# Editing a minibinder against the response regulator UvrY

The target is the response regulator UvrY from an unclassified member of the Spirochaetota.

Target sequence: MRSSKKHSVLIVEDHSIVRMGLSMLISQLDDISICSEAESGEAALEFLKKEKPDLIIVDISLQDMNGLDLIKYIKKIDSEIPILVLSVFDETFYAERAFAAGAMGYIMKQEASEVIVKAIKTVLSKQLYASEIIKNRLMMKALRKQEGEDISVSSLTDRELQVFELIGQGFDTREIAEKLRLSVKTVDTYKEHIKDKLNLKNATELIQQASRWELTRQK

Starting binder sequence: SEEERRDRELFKRMFSSFMRLALEYGERYPDLFYEFFREFKRASSFRDKERAFREFERRLEAAERAEQ

Modelled complex:
């Protein structure tokens, strides 16, 4: 006898057109259905007060809150619900943070058509899903754990990481301020905080470390 | 069947194209995406879904040229 039980999915995505794409995909799957769609992190948290989905798909680039913080809040509400992150952000910068926050999987939106069905089924089975690139980085991180170097980078706030990333890409303070819609003074404050947290002596070391970090994400 | 296998492969390509276009053009031409989605949901056969998608692609391309 076959049970036609469907796994319920909550989608947290503020881009309505992307939600349409996910709806089209999931409608073609026999064992999975969407129980709700939330356009914001706050809406997702309100839904979870009322109902427990079997899976939550989260866009980390939400406008109302930090998506990594949303993952942490969800895990505090219910630690058993698997979370699959779907993001436009480069996985080499954000995937490790997402897993540390409690995510069970991470995929980039650009690759979703190839991997999302497998990723959904993997995390519904309570197994971790990551690309080969991220699996290798997690392995390399474990091998380097005695030096604590990744811990220093992981101590950056999301905004500090954005600044660090842009430094590694070669942008100067004015360009960073323009891209993030901050004052130059505010960007300089972030640079000072980054140097303190990573134990860097000066701007030259900051640039060197940021550039080094940028180069390793493509391996 | 072979036809069902072909339809699944074609759907996968359609979904991939849709997501790429959504990420690039979704905020600029949302009404075109909404119209396609309604036609997609209304269509009962894969052939009709694919036809709706091809028409959507043509309309999107035309809208992009008009903005030039």
């Amino acid at each position: 006898m076959r049970s036609s039980k469907k796994h319920s999915v909550l989608i947290v995505e503020d881009h309505s057109i992307v939600r349409m794409g996910l709806s089209m995909l999931i409608s073609q799957l026999d064992d999975i259905s969407i129980c709700s769609e939330a356009e914001s992190g706050e809406a997702a948290l309100e839904f979870l007060k009322k109902e427990k989905p079997d899976l939550i798909i989260v866009d980390i680039s939400l406008q109302d809150m930090n998506g990594l913080d949303l993952i942490k809040y969800i895990k505090k509400i219910d630690s058993e619900i698997p979370i699959l992150v779907l993001s436009v952000f480069d996985e080499t910068f954000y995937a490790e943070r997402a897993f540390a926050a409690g995510a069970m999987g991470y995929i980039m939106k650009q690759e979703a058509s190839e991997v999302i069905v497998k990723a959904i089924k993997t995390v519904l089975s309570k197994q971790l899903y990551a690309s080969e690139i991220i699996k290798n980085r997690l392995m390399m991180k474990a091998l380097r754990k005695q030096e604590g170097e990744d811990i220093s980078v992981s101590s950056l706030t999301d905004r500090e990481l954005q600044v660090f990333e842009l430094i590694g890409q070669g942008f100067d303070t004015r360009e960073i301020a323009e891209k993030l819609r901050l004052s130059v003074k505010t960007v300089d404050t972030y640079k000072e905080h980054i140097k303190d947290k990573l134990n860097l002596k000066n701007a030259t070391e900051l640039i060197q470390q940021a550039s080094r970090w940028e180069l390793t994400r493509q391996k | 069947s072979e036809e069902e296998r072909r339809d699944r492969e074609l759907f996968k390509r359609m979904f991939s194209s849709f997501m790429r276009l959504a990420l690039e053009y979704g905020e600029r031409y949302p009404d075109l995406f909404y119209e396609f989605f309604r036609e997609f949901k209304r269509a009962s056969s894969f052939r009709d879904k694919e036809r709706a998608f091809r028409e959507f692609e043509r309309r999107l391309e035309a809208a992009e040229r008009a903005e030039q």

Every structure and outcome described here is a computed prediction, and none has been tested by experiment.

## 1. A22M

The first candidate carries A22M in the binder's first helix and comes out behind the starting design in the prediction. The alanine only grazes target H15 and I17, whereas methionine rests against I17 and V18. Other contacts shift: binder F11, F18 and M19 gain partners, but F15 loses target G21, and F18 loses target I17 and M20. The extra bulk probably changes how the helix sits, and the edit is dropped.

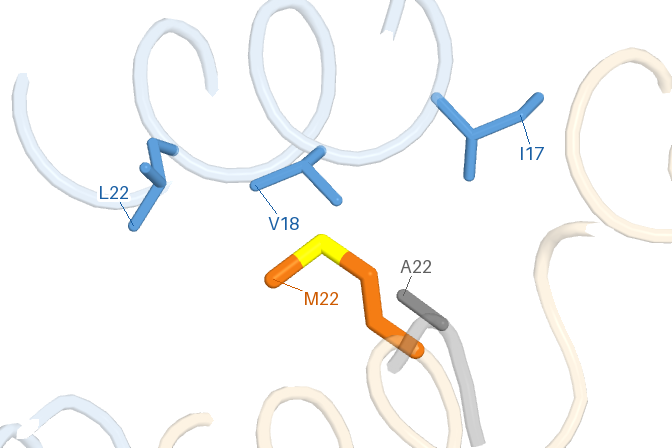
A22M is shown with the old side chain in gray, the new one in orange, and target I17, V18 and L22 in blue. Throughout, dashed lines are the polar contacts of just the one model drawn; some don't hold up in repeat predictions, and the text doesn't count them.

## 2. S45T

S45T, in a binder loop, leaves the prediction essentially unchanged. Neither serine nor threonine makes a lasting contact with the target, which fits the lack of effect. The starting design stays.

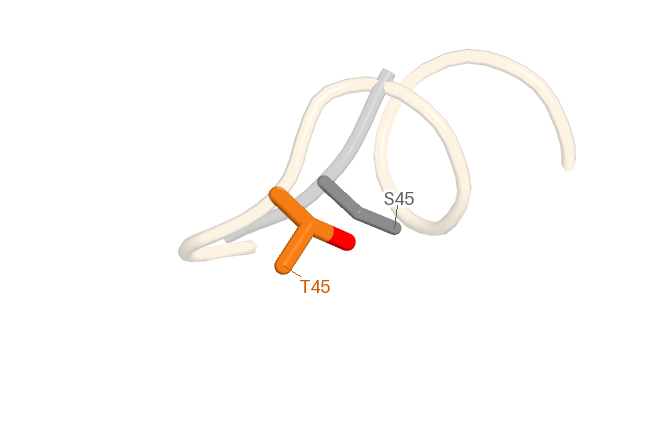
S45T is shown with no target residue near enough to draw.

## 3. F37N

With F37N in its second helix, the candidate is a poorer predicted binder than the start. Phenylalanine lies across target M20, S23 and M24, while asparagine reaches only M20. A short, polar side chain likely covers these two greasy methionines less well than a ring does.

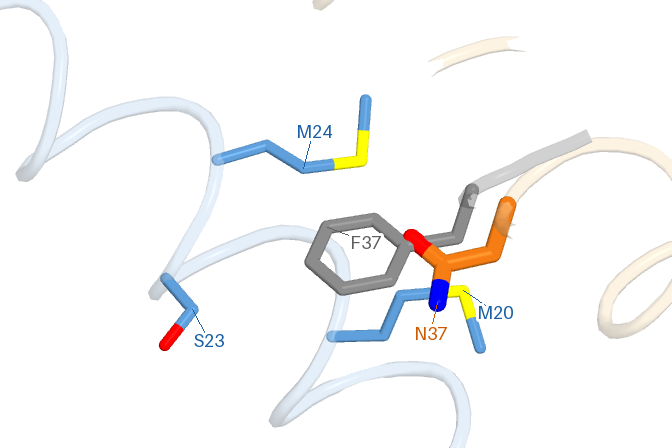
F37N is shown beside target M20, S23 and M24.

## 4. F15M

F15M, in the first helix, comes out ahead in the prediction and gives the best design so far. Methionine keeps the contacts with target G21 and L25, gives up S113 and I116, and adds M24. Binder F11 also loses target L25, and F18 loses target I17. A flexible hydrophobic chain may fit this spot well enough to outweigh those losses.

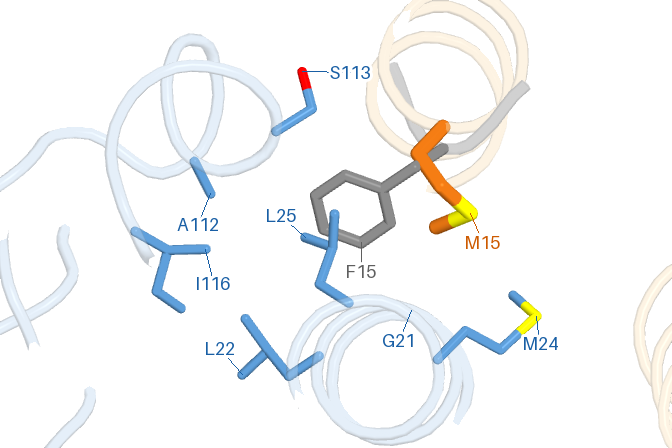
F15M is shown among target residues including G21, M24, L25, S113 and I116.

## 5. Y34A

Adding Y34A in the second helix is expected to give a weaker binder than the best design so far. Tyrosine hydrogen-bonds to target S16 and leans on I17 and M20, whereas alanine merely brushes M20. Binder F18 loses target M20 too, although F11 regains target L25. Removing both a hydrogen bond and hydrophobic cover plausibly explains the setback.

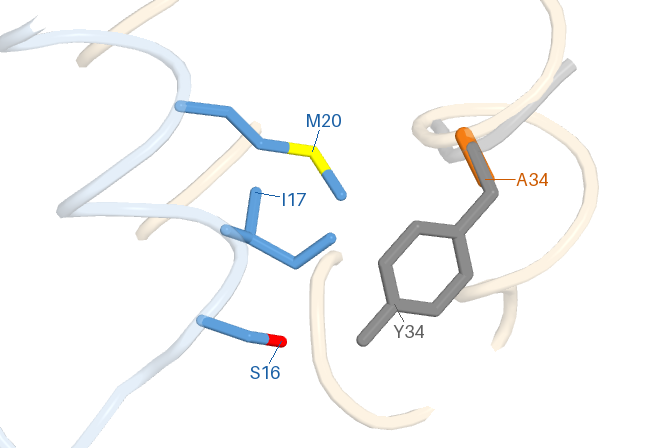
Y34A is shown with target S16, I17 and M20.

## 6. F18L and F36E

This candidate combines F18L in the first helix with F36E in the second, and it falls far behind in the prediction. Binder F18 covers target M20, G21 and M24, but leucine retains only a faint touch on M24. Binder F36 also meets target M24, while the charged glutamate finds no regular partner. A few contacts form elsewhere, apparently without compensating. This candidate alone cannot divide the loss between its edits.

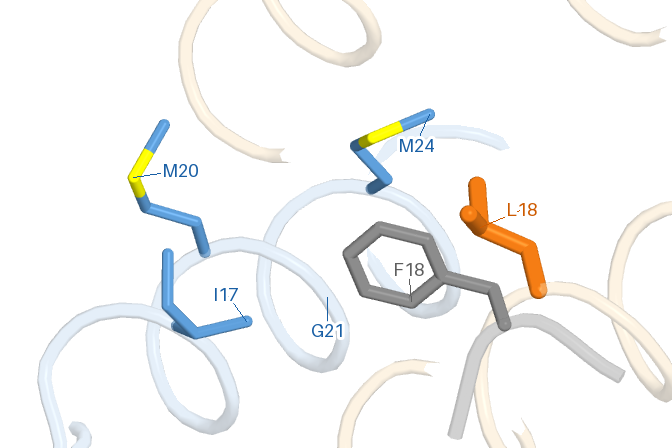
F18L is shown with target I17, M20, G21 and M24.

## 7. E27L

E27L, in the first helix, is level with the best design so far in the prediction and is not kept. Glutamate and leucine both lie against target H15, suggesting that this contact has little preference between a charged and a hydrophobic partner.

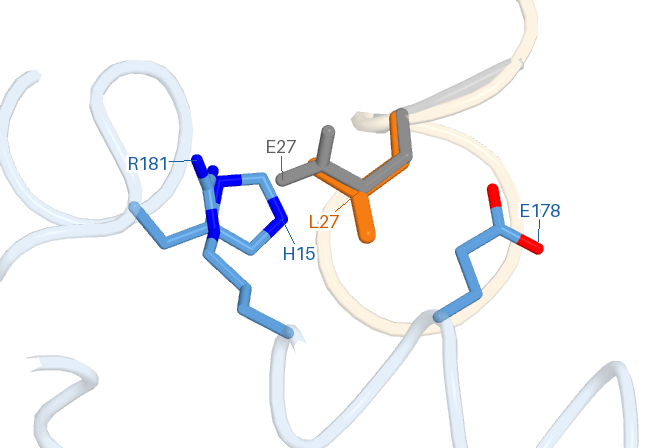
E27L is shown near target H15, E178 and R181, with the old binder superimposed on the new pose.

## 8. F18H

F18H on its own makes a far poorer predicted binder. In place of phenylalanine's contacts with target M20, G21 and M24, histidine just skims I17 and G21. Binder M15 loses target G21 as well, though binder S16 gains a hydrogen bond to target S113. Glycine has no side chain and can leave a hollow on a helix, which a large nonpolar ring probably fills better than a smaller, polar one.

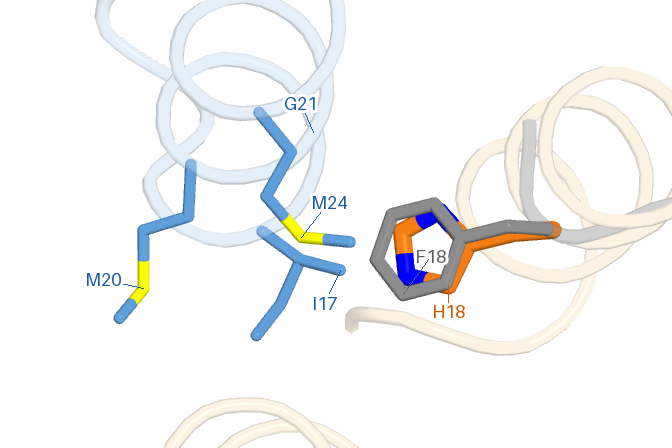
F18H is shown facing target I17, M20, G21 and M24.

## 9. F36R

The candidate with F36R is expected to be a much weaker binder. Phenylalanine sits against target M24, but the arginine version cannot be placed reliably on the target, so its contacts are unknown. One reading, consistent with the earlier glutamate, is that charge of either sign suits this hydrophobic spot badly.

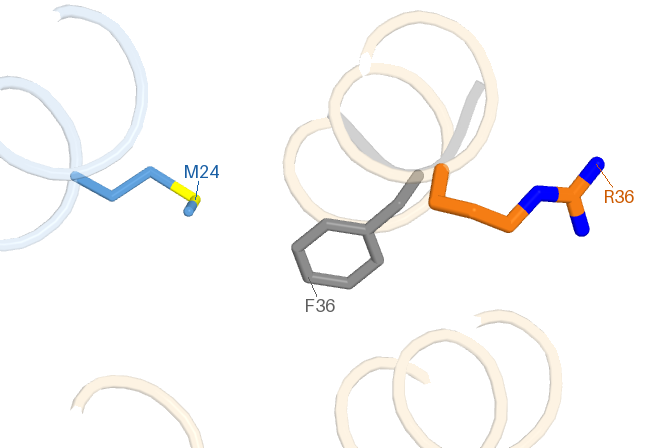
F36R is shown with target M24.

## 10. E27T and F37Y

Together, E27T and F37Y give a better predicted binder, and both enter the best design so far. Threonine touches target H15 more lightly than glutamate does. Tyrosine keeps phenylalanine's contacts with target M20 and M24, preserving the ring that asparagine lacked while adding a hydroxyl. No new contact accounts for the gain, and this pairing does not show which edit matters.

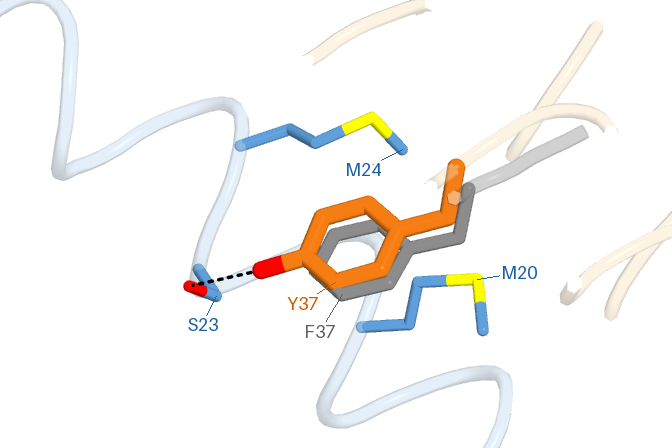
F37Y is shown against target M20, S23 and M24.

## 11. T27E

T27E restores the original glutamate and makes no appreciable difference to the prediction, so T27 stays. The glancing contact with target H15 gives way to a salt bridge with target R181, which may be too exposed to water to add much. Because this candidate retains binder Y37 and fares about as well, the previous gain appears to come from F37Y.

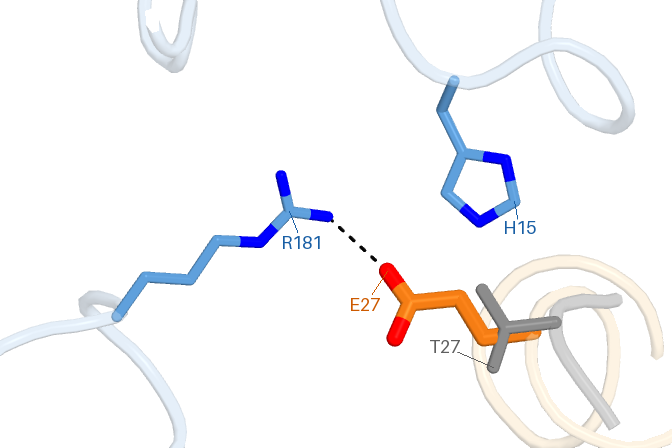
T27E is shown with target H15 and R181.

## 12. M15N and A22L

Pairing M15N with A22L, both in the first helix, puts the candidate far behind in the prediction. Beforehand, binder M15 contacts target G21, M24 and L25, and binder A22 contacts target I17. Afterwards there is no trustworthy arrangement of the complex to inspect. Polarity at position 15, bulk at position 22, or both could be responsible.

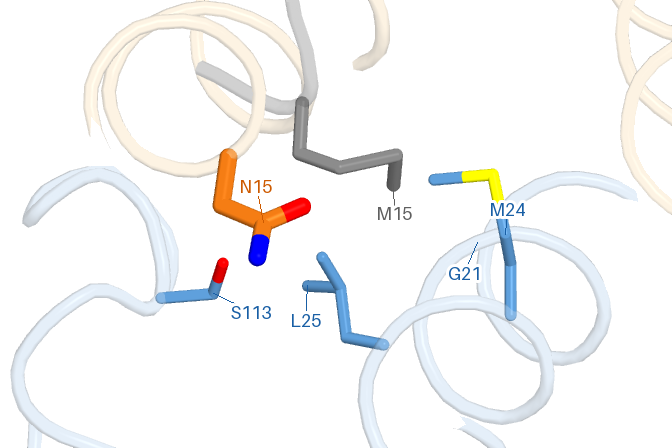
M15N is shown with target G21, M24, L25 and S113.

## 13. M19L

M19L, in the first helix, yields a much poorer predicted binder. Leucine keeps methionine's contact with target G21 and adds S113, while binder F11 gains target L25, so the contacts do not explain the drop. Perhaps a branched side chain fits less comfortably here than slender methionine.

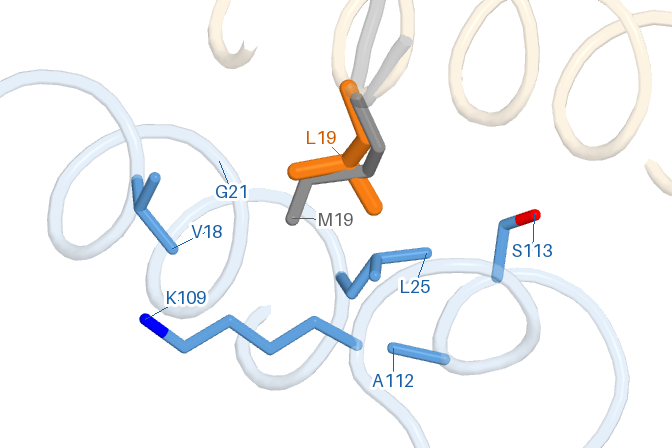
M19L is shown among target residues including V18, G21, L25 and S113.

## 14. F11I and A22L

With F11I and A22L in the first helix, the candidate is expected to be a far weaker binder. Isoleucine scarcely reaches target Q28, on which phenylalanine rests. Leucine adds target V18 to alanine's contact with I17, but binder M15 and F18 both lose target G21. This resembles A22M and suggests that bulk at position 22 displaces the helix, although F11I may share the blame.

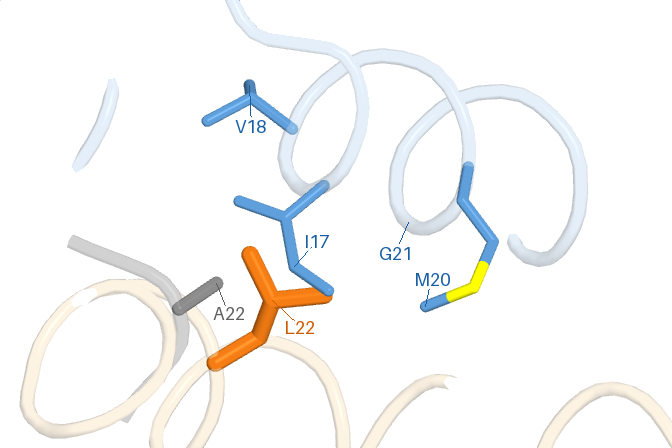
A22L is shown with target I17, V18, M20 and G21.

## 15. L23R

In the prediction, the first-helix edit L23R comes out behind the best design so far. Leucine nestles against target K109 and Q110, while arginine holds no consistent contact. Binder A22 and Y34 also lose target I17, though F18 gains it. Leucine probably suits the carbon stems of the lysine and glutamine, whereas arginine brings a like charge near the lysine.

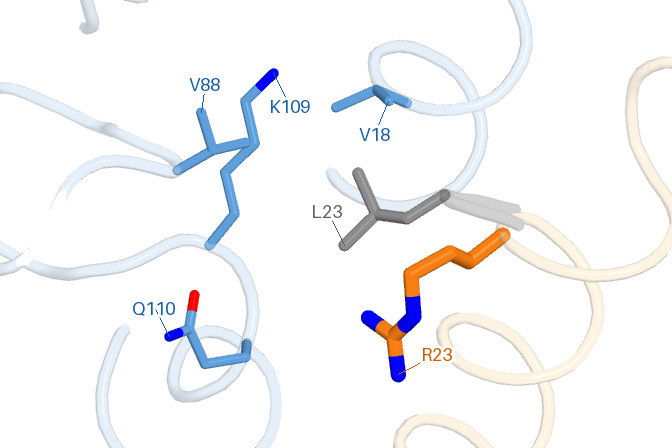
L23R is shown near target V18, V88, K109 and Q110.

## 16. F46M

F46M, in the third helix, gives a better predicted binder and is kept. Neither side chain engages the target steadily, and the only added contact is between binder F11 and target L25. The effect may be indirect, through the binder's own packing, but the contacts leave the cause open.

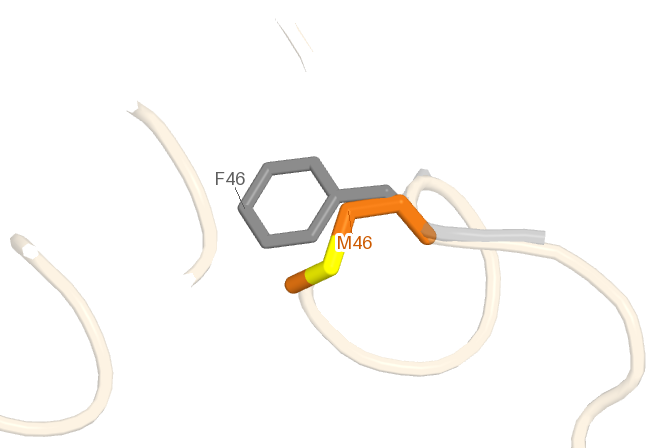
F46M is shown with no target residue close enough to appear.

## What the predictions favor

The best design overall carries F15M, E27T, F37Y and F46M. It is a far better predicted binder than the start, and its interface is modelled with confidence.

Final binder sequence: SEEERRDRELFKRMMSSFMRLALEYGTRYPDLFYEFYREFKRASSMRDKERAFREFERRLEAAERAEQ

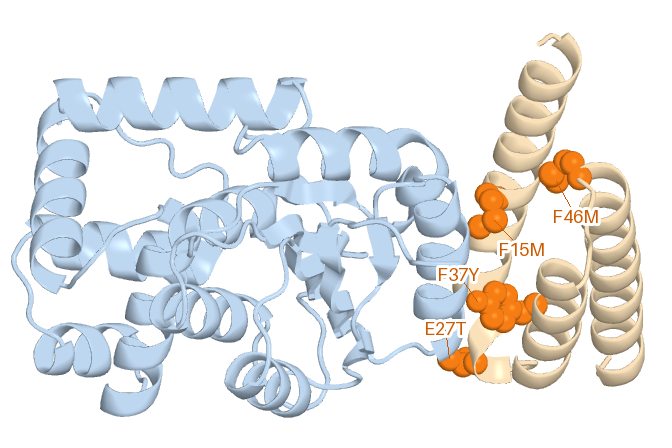
The final complex is shown with the target in pale blue, the binder in pale orange, and the side chains that differ from the start as orange spheres.

The predictions favor a closely fitted hydrophobic face over target I17, M20, G21, M24 and L25. On the binder's first helix, that means phenylalanine at 18 and flexible methionines at 15 and 19 around target G21, with a small alanine at 22. Binder F11 covers target L25 and Q28, and binder L23 meets target K109 and Q110.

On the second helix they favor aromatic rings: Y34 for its packing and its hydrogen bond to target S16, F36 against target M24, and Y37 across target M20 and M24. Binder F33 and F40 also touch this patch, though no edit tests them. Position 27 accepts varied chemistry, and methionine is preferred to phenylalanine at 46, outside the interface.

The predictions argue against smaller or strongly polar replacements for the central rings, charge at binder position 36, arginine at 23, leucine at 19 and added bulk at 22. An extra contact is no guarantee of stronger predicted binding, especially when it unsettles the side chains around target G21.